# Fitting a nanobody to an anti-sigma factor antagonist

How can a nanobody grip a strand edge, with its exposed backbone groups, while also matching a neighboring helix that mixes greasy and acidic side chains? That is the problem posed by this site on an anti-sigma factor antagonist from Desulfovibrionaceae. Every structure and outcome here comes from computation, not measurement.

Target: MSINLHVTEHDNCIVARPETKDLRFDVSNEFKQALVELIEARPDHLVIDISDIEFVDSTALSAFIAAKSRLAAKGKTLVLFGQSKAVTGVLRLTSLDKFLNLMPDLDAALASLAAPA

Starting nanobody: QVQLVESGGGLVQAGDSLTLSCAASGRTSSIKAMGWFRQHPGKEREFVASITRSGVITYYADSVKGRFTISRDDVKNMVYLQMNSLKPEDTAVYYCAARLSPRGGMRPEDFDYWGQGTQVTVSS

The two are predicted to dock like this:
């Protein structure tokens, strides 16, 4: 099973949408690798659209954490957005929602990047 | 030392679909991404879509998001652009392009090799 990251460019960031509802098992591992490839290729802040994701495992959560760390090393920020009840619930229970800058939608995510660090 | 040959262009009606193909030959092992640009009469080339060698990351211009799909056949060194729901404003010469740099740029100057182009005309 493989992942595709659908990427669009904005003024000061890129928005990546994983084209899957399920970020578990082999897919979460491939997702982690895809994020590394994207971050290494692009000099942008990264916004990830999790709106369509219904399932995550510990590997997917570690992928978000690793992406944040890699971006920070380049002076860039990770922001997530989406209102998937199951995934946002997991993020909130683990206190990763604030750590990963979880926003309700794209407009909020873009607004958060305009604020001074 | 990379040659790119486009095919599949033509005249279609608004709302139709069309698939463009690009065959890469030569020293293709150095290619990090392949993609499509288009040029309207009197305008600069604009980015349409690209796909990394791994096929895992795809990039799209906002103007074609949701209507166009880029895909890759690594065995055949082919890249395809599936164009659905075509509009008259999609009328342009479409160019296949290849990028050797691992940096994920989307501007014409970020791409190192270019095909000759194929005309796509969408009538209303």
């Amino acid at each position: 099973m493989s992942i595709n990251l659908h990427v669009t460019e904005h003024d000061n960031c890129i928005v990546a949408r994983p084209e899957t509802k399920d970020l578990r098992f082999d897919v979460s591992n491939e997702f982690k690798q895809a994020l590394v490839e994207l971050i290494e290729a692009r000099p942008d802040h990264l916004v990830i659209d999790i709106s369509d994701i219904e399932f995550v495992d510990s590997t997917a959560l570690s992928a978000f954490i690793a992406a944040k760390s890699r971006l920070a090393a380049k002076g860039k920020t990770l922001v997530l957005f989406g209102q998937s009840k199951a995934v946002t619930g997991v993020l909130r229970l683990t206190s990763l929602d604030k750590f990963l800058n979880l926003m309700p939608d794209l407009d909020a995510a873009l607004a958060s990047l305009a604020a001074p660090a | 030392q990379v040659q790119l040959v486009e095919s599949g262009g033509g005249l279609v009606q608004a709302g139709d679909s069309l698939t463009l193909s690009c065959a890469a030959s030569g020293r293709t092992s150095s290619i990090k991404a392949m993609g499509w640009f288009r040029q309207h009469p009197g305008k600069e080339r604009e980015f349409v879509a690209s796909i990394t060698r791994s096929g895992v990351i795809t990039y799209y211009a906002d103007s074609v998001k949701g209507r166009f799909t880029i895909s890759r056949d690594d065995v055949k060194n082919m890249v395809y652009l599936q164009m659905n729901s075509l509009k008259p404003e999609d009328t342009a010469v479409y160019y296949c392009a290849a990028r050797l740099s691992p940096r994920g740029g989307m501007r014409p100057e970020d791409f190192d090799y270019w095909g000759q182009g194929t005309q796509v005309t969408v009538s209303s």

Numbering is sequential along each chain, without an antibody numbering scheme. Initially, the binder's CDR2 loop and adjoining framework run along target residues Asn4 to Thr8, while CDR3 reaches Glu9, Ala41 and Arg42. Each candidate makes one edit to the working design, the best so far.

## 1. What does T52I do beside an acidic residue?

Binder Thr52, in CDR2, only grazes target Glu37. Isoleucine is predicted to be severely damaging, leaving no reliable pose. Losing the hydroxyl or adding greasy bulk may disturb the loop.

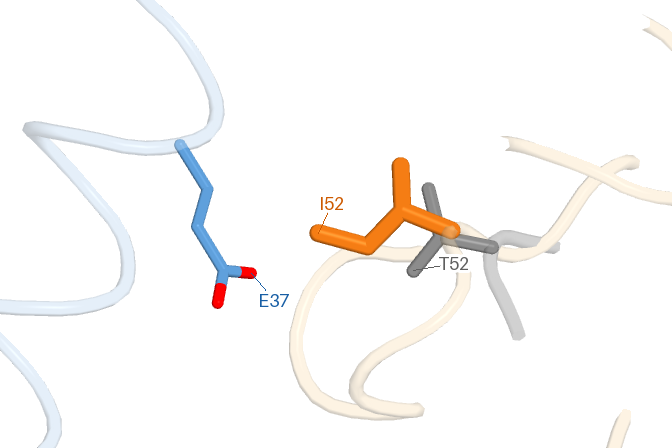
T52I beside target Glu37, with the old side chain gray, the new one orange and target residues blue. Throughout, dashed lines are the polar contacts of just the one model drawn; the text goes by what most predictions agree on, which may be fewer bonds.

## 2. How does the smaller side chain of Y59T fare?

Binder Tyr59, in CDR2, rests against target Val7, Leu38 and Arg42. The candidate is a far poorer predicted binder, with no dependable placement. Threonine probably cannot span strand and helix as the ring does.

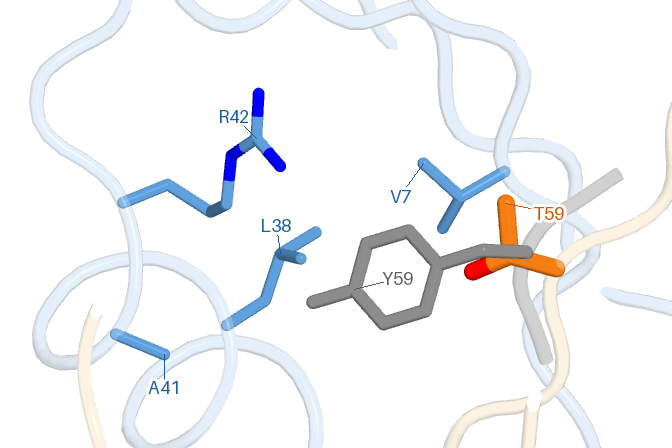
Y59T with target Val7, Leu38, Ala41 and Arg42.

## 3. What about a larger ring, Y59W?

Tryptophan replaces the same tyrosine between target Val7, Leu38 and Arg42. This is computed to be highly unfavorable, and the binding arrangement becomes uncertain. With both smaller and larger replacements failing, the position appears to need tyrosine's particular shape.

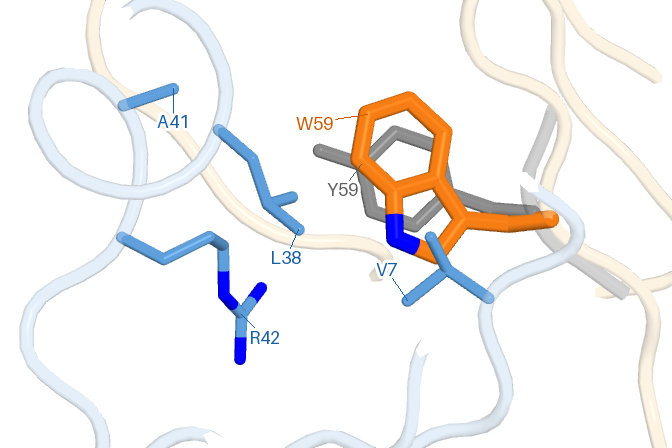
Y59W with target Val7, Leu38, Ala41 and Arg42.

## 4. What happens when G55L adds a side chain?

Binder Gly55, in CDR2, hydrogen-bonds through its backbone to target Asn4. Leucine is predicted to diminish binding sharply, and no convincing complex emerges. It may crowd the nearby helix or resist a turn that glycine makes easily.

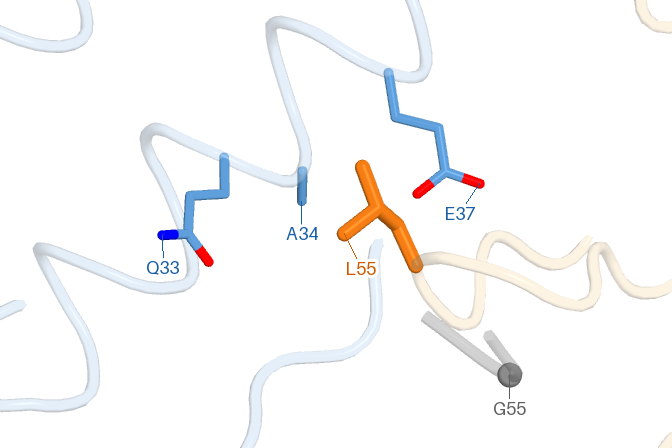
G55L laid onto the working design's pose, near target Gln33, Ala34 and Glu37.

## 5. Does the kind of positive charge matter in R103K?

Binder Arg103, in CDR3, lightly brushes target Glu40 and Ala41. Lysine is predicted to be advantageous, and this candidate becomes the working design. Lys103 hydrogen-bonds to the Glu40 backbone, perhaps because its compact amine fits the helix end better than arginine's broad tip.

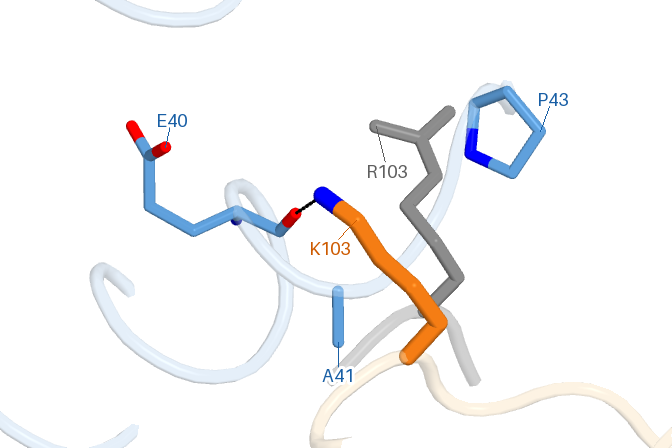
R103K with target Glu40, Ala41 and Pro43.

## 6. How does T52I behave alongside Lys103?

Binder Thr52 still skims target Glu37. Isoleucine again makes a much poorer predicted binder without a trustworthy pose, suggesting a local problem that the CDR3 edit does not relieve.

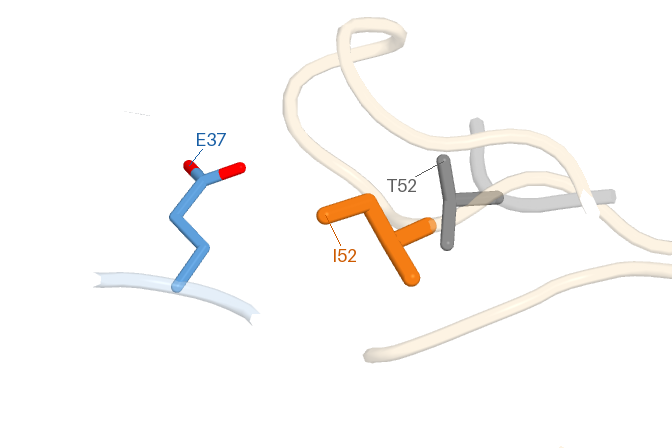
T52I next to target Glu37.

## 7. Does flexibility make a difference in T52M?

Unbranched methionine now replaces binder Thr52 at the fringe of target Glu37. The edit is computed to be strongly unfavorable, with no credible docking. Both replacements are larger and lack a hydroxyl, so threonine may help shape CDR2, though its faint target contact cannot establish this.

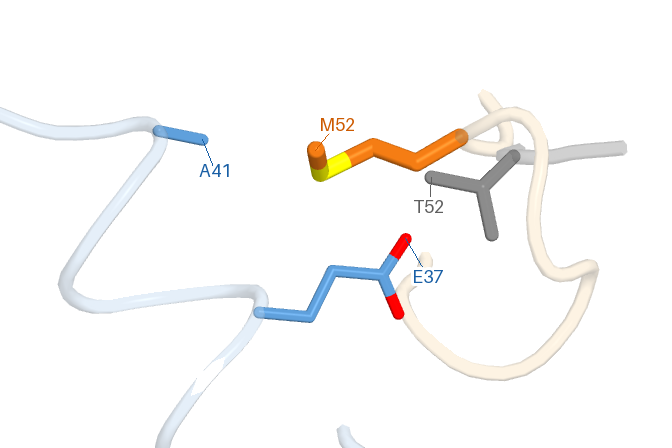
T52M with target Glu37 and Ala41.

## 8. What is one carbon worth in I57V?

Binder Ile57, in CDR2, nestles against target Glu37 and Leu38. Valine is predicted to be very damaging, and the pose becomes unreliable. The shorter side chain plausibly leaves a gap against the helix.

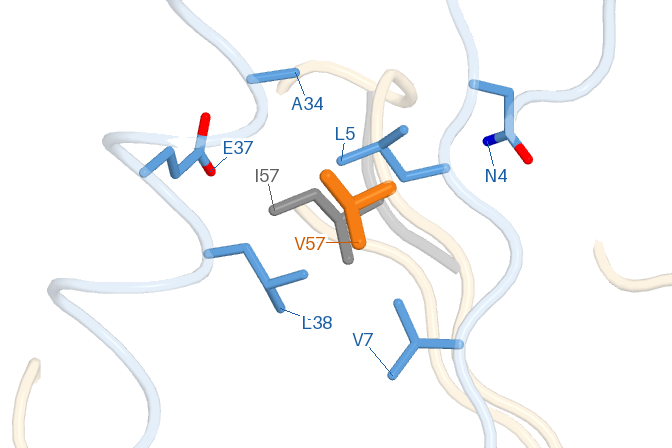
I57V laid onto the working design's pose, with target residues including Val7, Ala34, Glu37 and Leu38.

## 9. What does a negative charge do in P102D?

Binder Pro102, in CDR3, has only marginal contact with target Ala41. Aspartate is predicted to be tolerated, with essentially no change, so the working design keeps proline. Asp102 is equally peripheral, which probably explains the indifference.

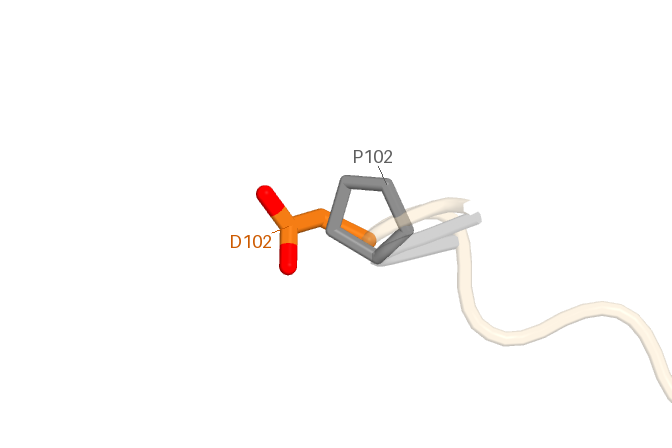
P102D, with no target residue close enough to draw.

## 10. How does the branching of M106I suit CDR3?

Binder Met106 lies against target Glu9. Isoleucine is predicted to diminish binding greatly. It still meets Glu9, but binder Val56 loses its backbone hydrogen bond to target Asn4 and gains contact with Ile3. Branching may shift the loop and disturb the strand pairing.

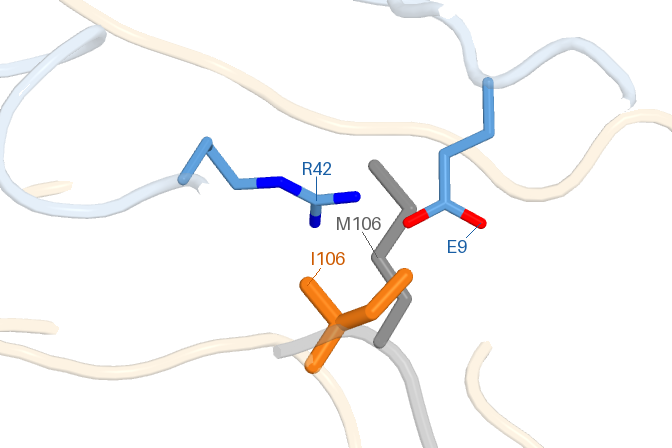
M106I with target Glu9 and Arg42.

## 11. What does an aromatic ring bring in I57Y?

Tyrosine replaces binder Ile57 against target Glu37 and Leu38. The result is a far poorer predicted binder whose position is unresolved. Together with the valine result, this suggests a space closely matched to isoleucine.

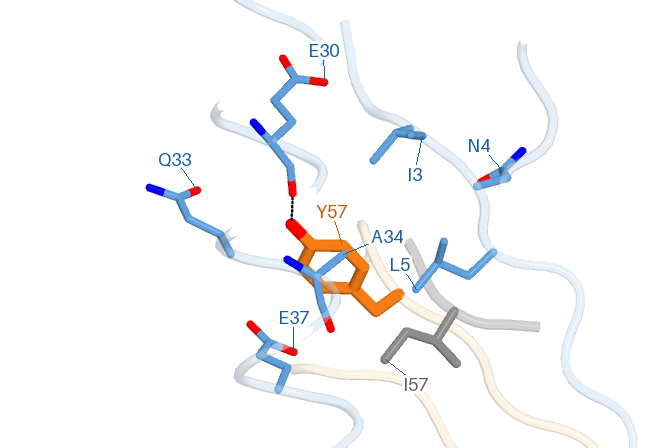
I57Y with target residues including Leu5, Gln33, Ala34 and Glu37.

## 12. How does a polar side chain fare in G104N?

Binder Gly104, in CDR3, uses its backbone to hydrogen-bond with target Arg42 and the Ala41 backbone. Asparagine is computed to be markedly unfavorable, yielding no reliable complex. Such a close approach probably leaves little room for a side chain.

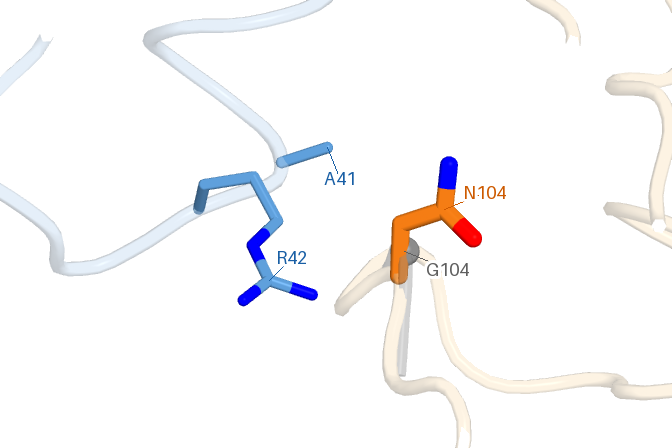
G104N with target Ala41 and Arg42.

## 13. What does G105K do one position along?

Binder Gly105 just reaches target Arg42. Lysine is predicted to boost binding substantially and joins Lys103 in the working design. It lightly touches target Glu9, Arg42, Pro43 and Asp44. Binder Ser54 gains a hydrogen bond to Glu37 and the Met106 backbone gains one to Glu9, while Tyr59 loses contact with Leu38. Attraction to the nearby acids may contribute, although no salt bridge is evident.

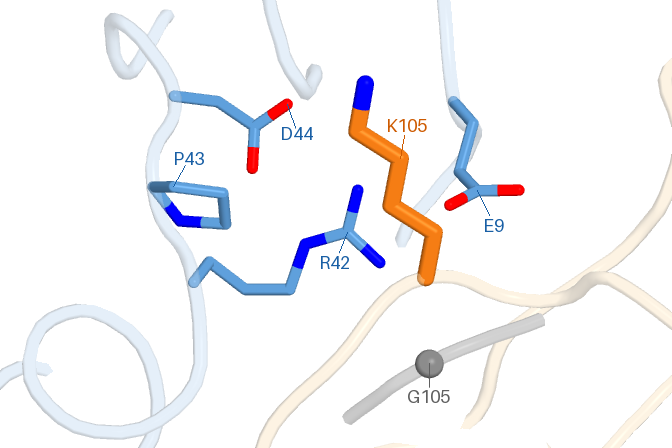
G105K with target Glu9, Arg42, Pro43 and Asp44.

## 14. What does an added hydroxyl do in F111Y?

Binder Phe111, in CDR3, makes no lasting contact with the target. Tyrosine is predicted to be severely damaging, with no dependable pose. Target contacts do not explain this; the hydroxyl might upset the loop's own packing.

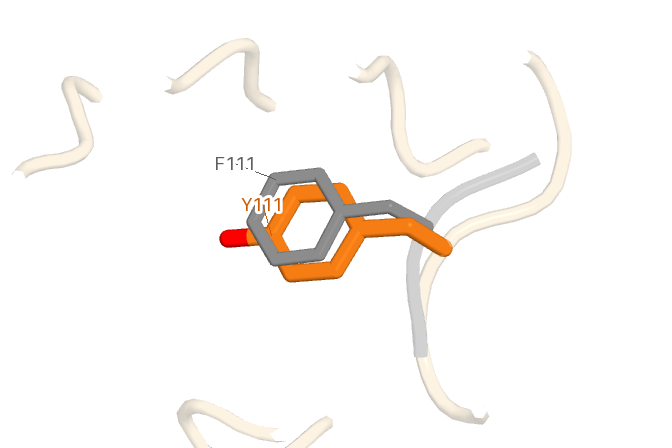
F111Y, with no target residue near enough to show.

## 15. How does an amide serve in M106N?

Binder Met106 now both leans on target Glu9 and hydrogen-bonds to it through its backbone. Asparagine gives a better predicted binder and is kept. Its side chain hydrogen-bonds to Glu9, binder Phe47 settles against that residue, and binder Tyr60 pairs with its backbone. Tyr59 regains target Leu38, while Ser54 loses its bond to Glu37. A small hydrogen-bond donor seems to suit this acid better than greasy methionine or isoleucine.

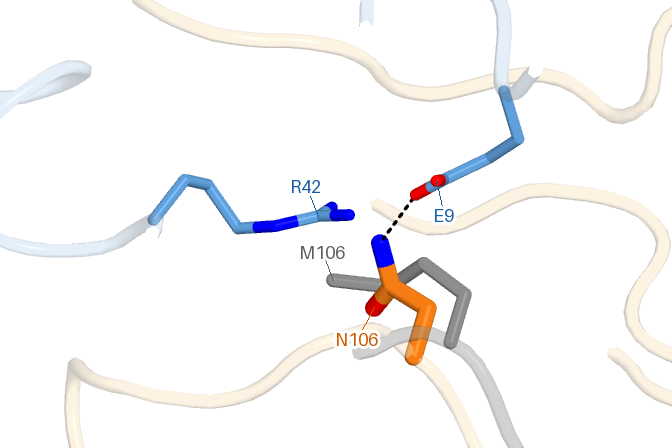
M106N with target Glu9 and Arg42.

## What this target wants

The best design carries R103K, G105K and M106N. It is a far better predicted binder than the start, with a confidently modelled interface.

Final nanobody: QVQLVESGGGLVQAGDSLTLSCAASGRTSSIKAMGWFRQHPGKEREFVASITRSGVITYYADSVKGRFTISRDDVKNMVYLQMNSLKPEDTAVYYCAARLSPKGKNRPEDFDYWGQGTQVTVSS

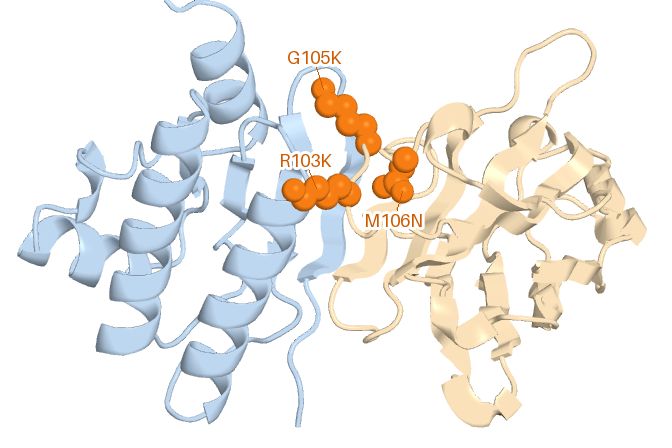
The final complex, with the target pale blue, the binder pale orange and side chains that differ from the start as orange spheres.

The predictions favor preserving the backbone pairing of binder Val56, Thr58 and Tyr60 with target Leu5, Val7 and Glu9. Beside it, they favor aliphatic Ile57 against target Glu37 and Leu38, and aromatic Tyr59 across Val7, Leu38 and Arg42.

In CDR3, they favor lysines at 103 and 105, which end up resting on target Ala41 and on Arg42 and Pro43, respectively, plus a small polar donor at 106 for Glu9.

They disfavor resizing binder residues 57 and 59, adding side chains at Gly55 or Gly104, and placing isoleucine at 106. Larger greasy residues at 52 and tyrosine at 111 also look costly, despite little or no target contact at those positions.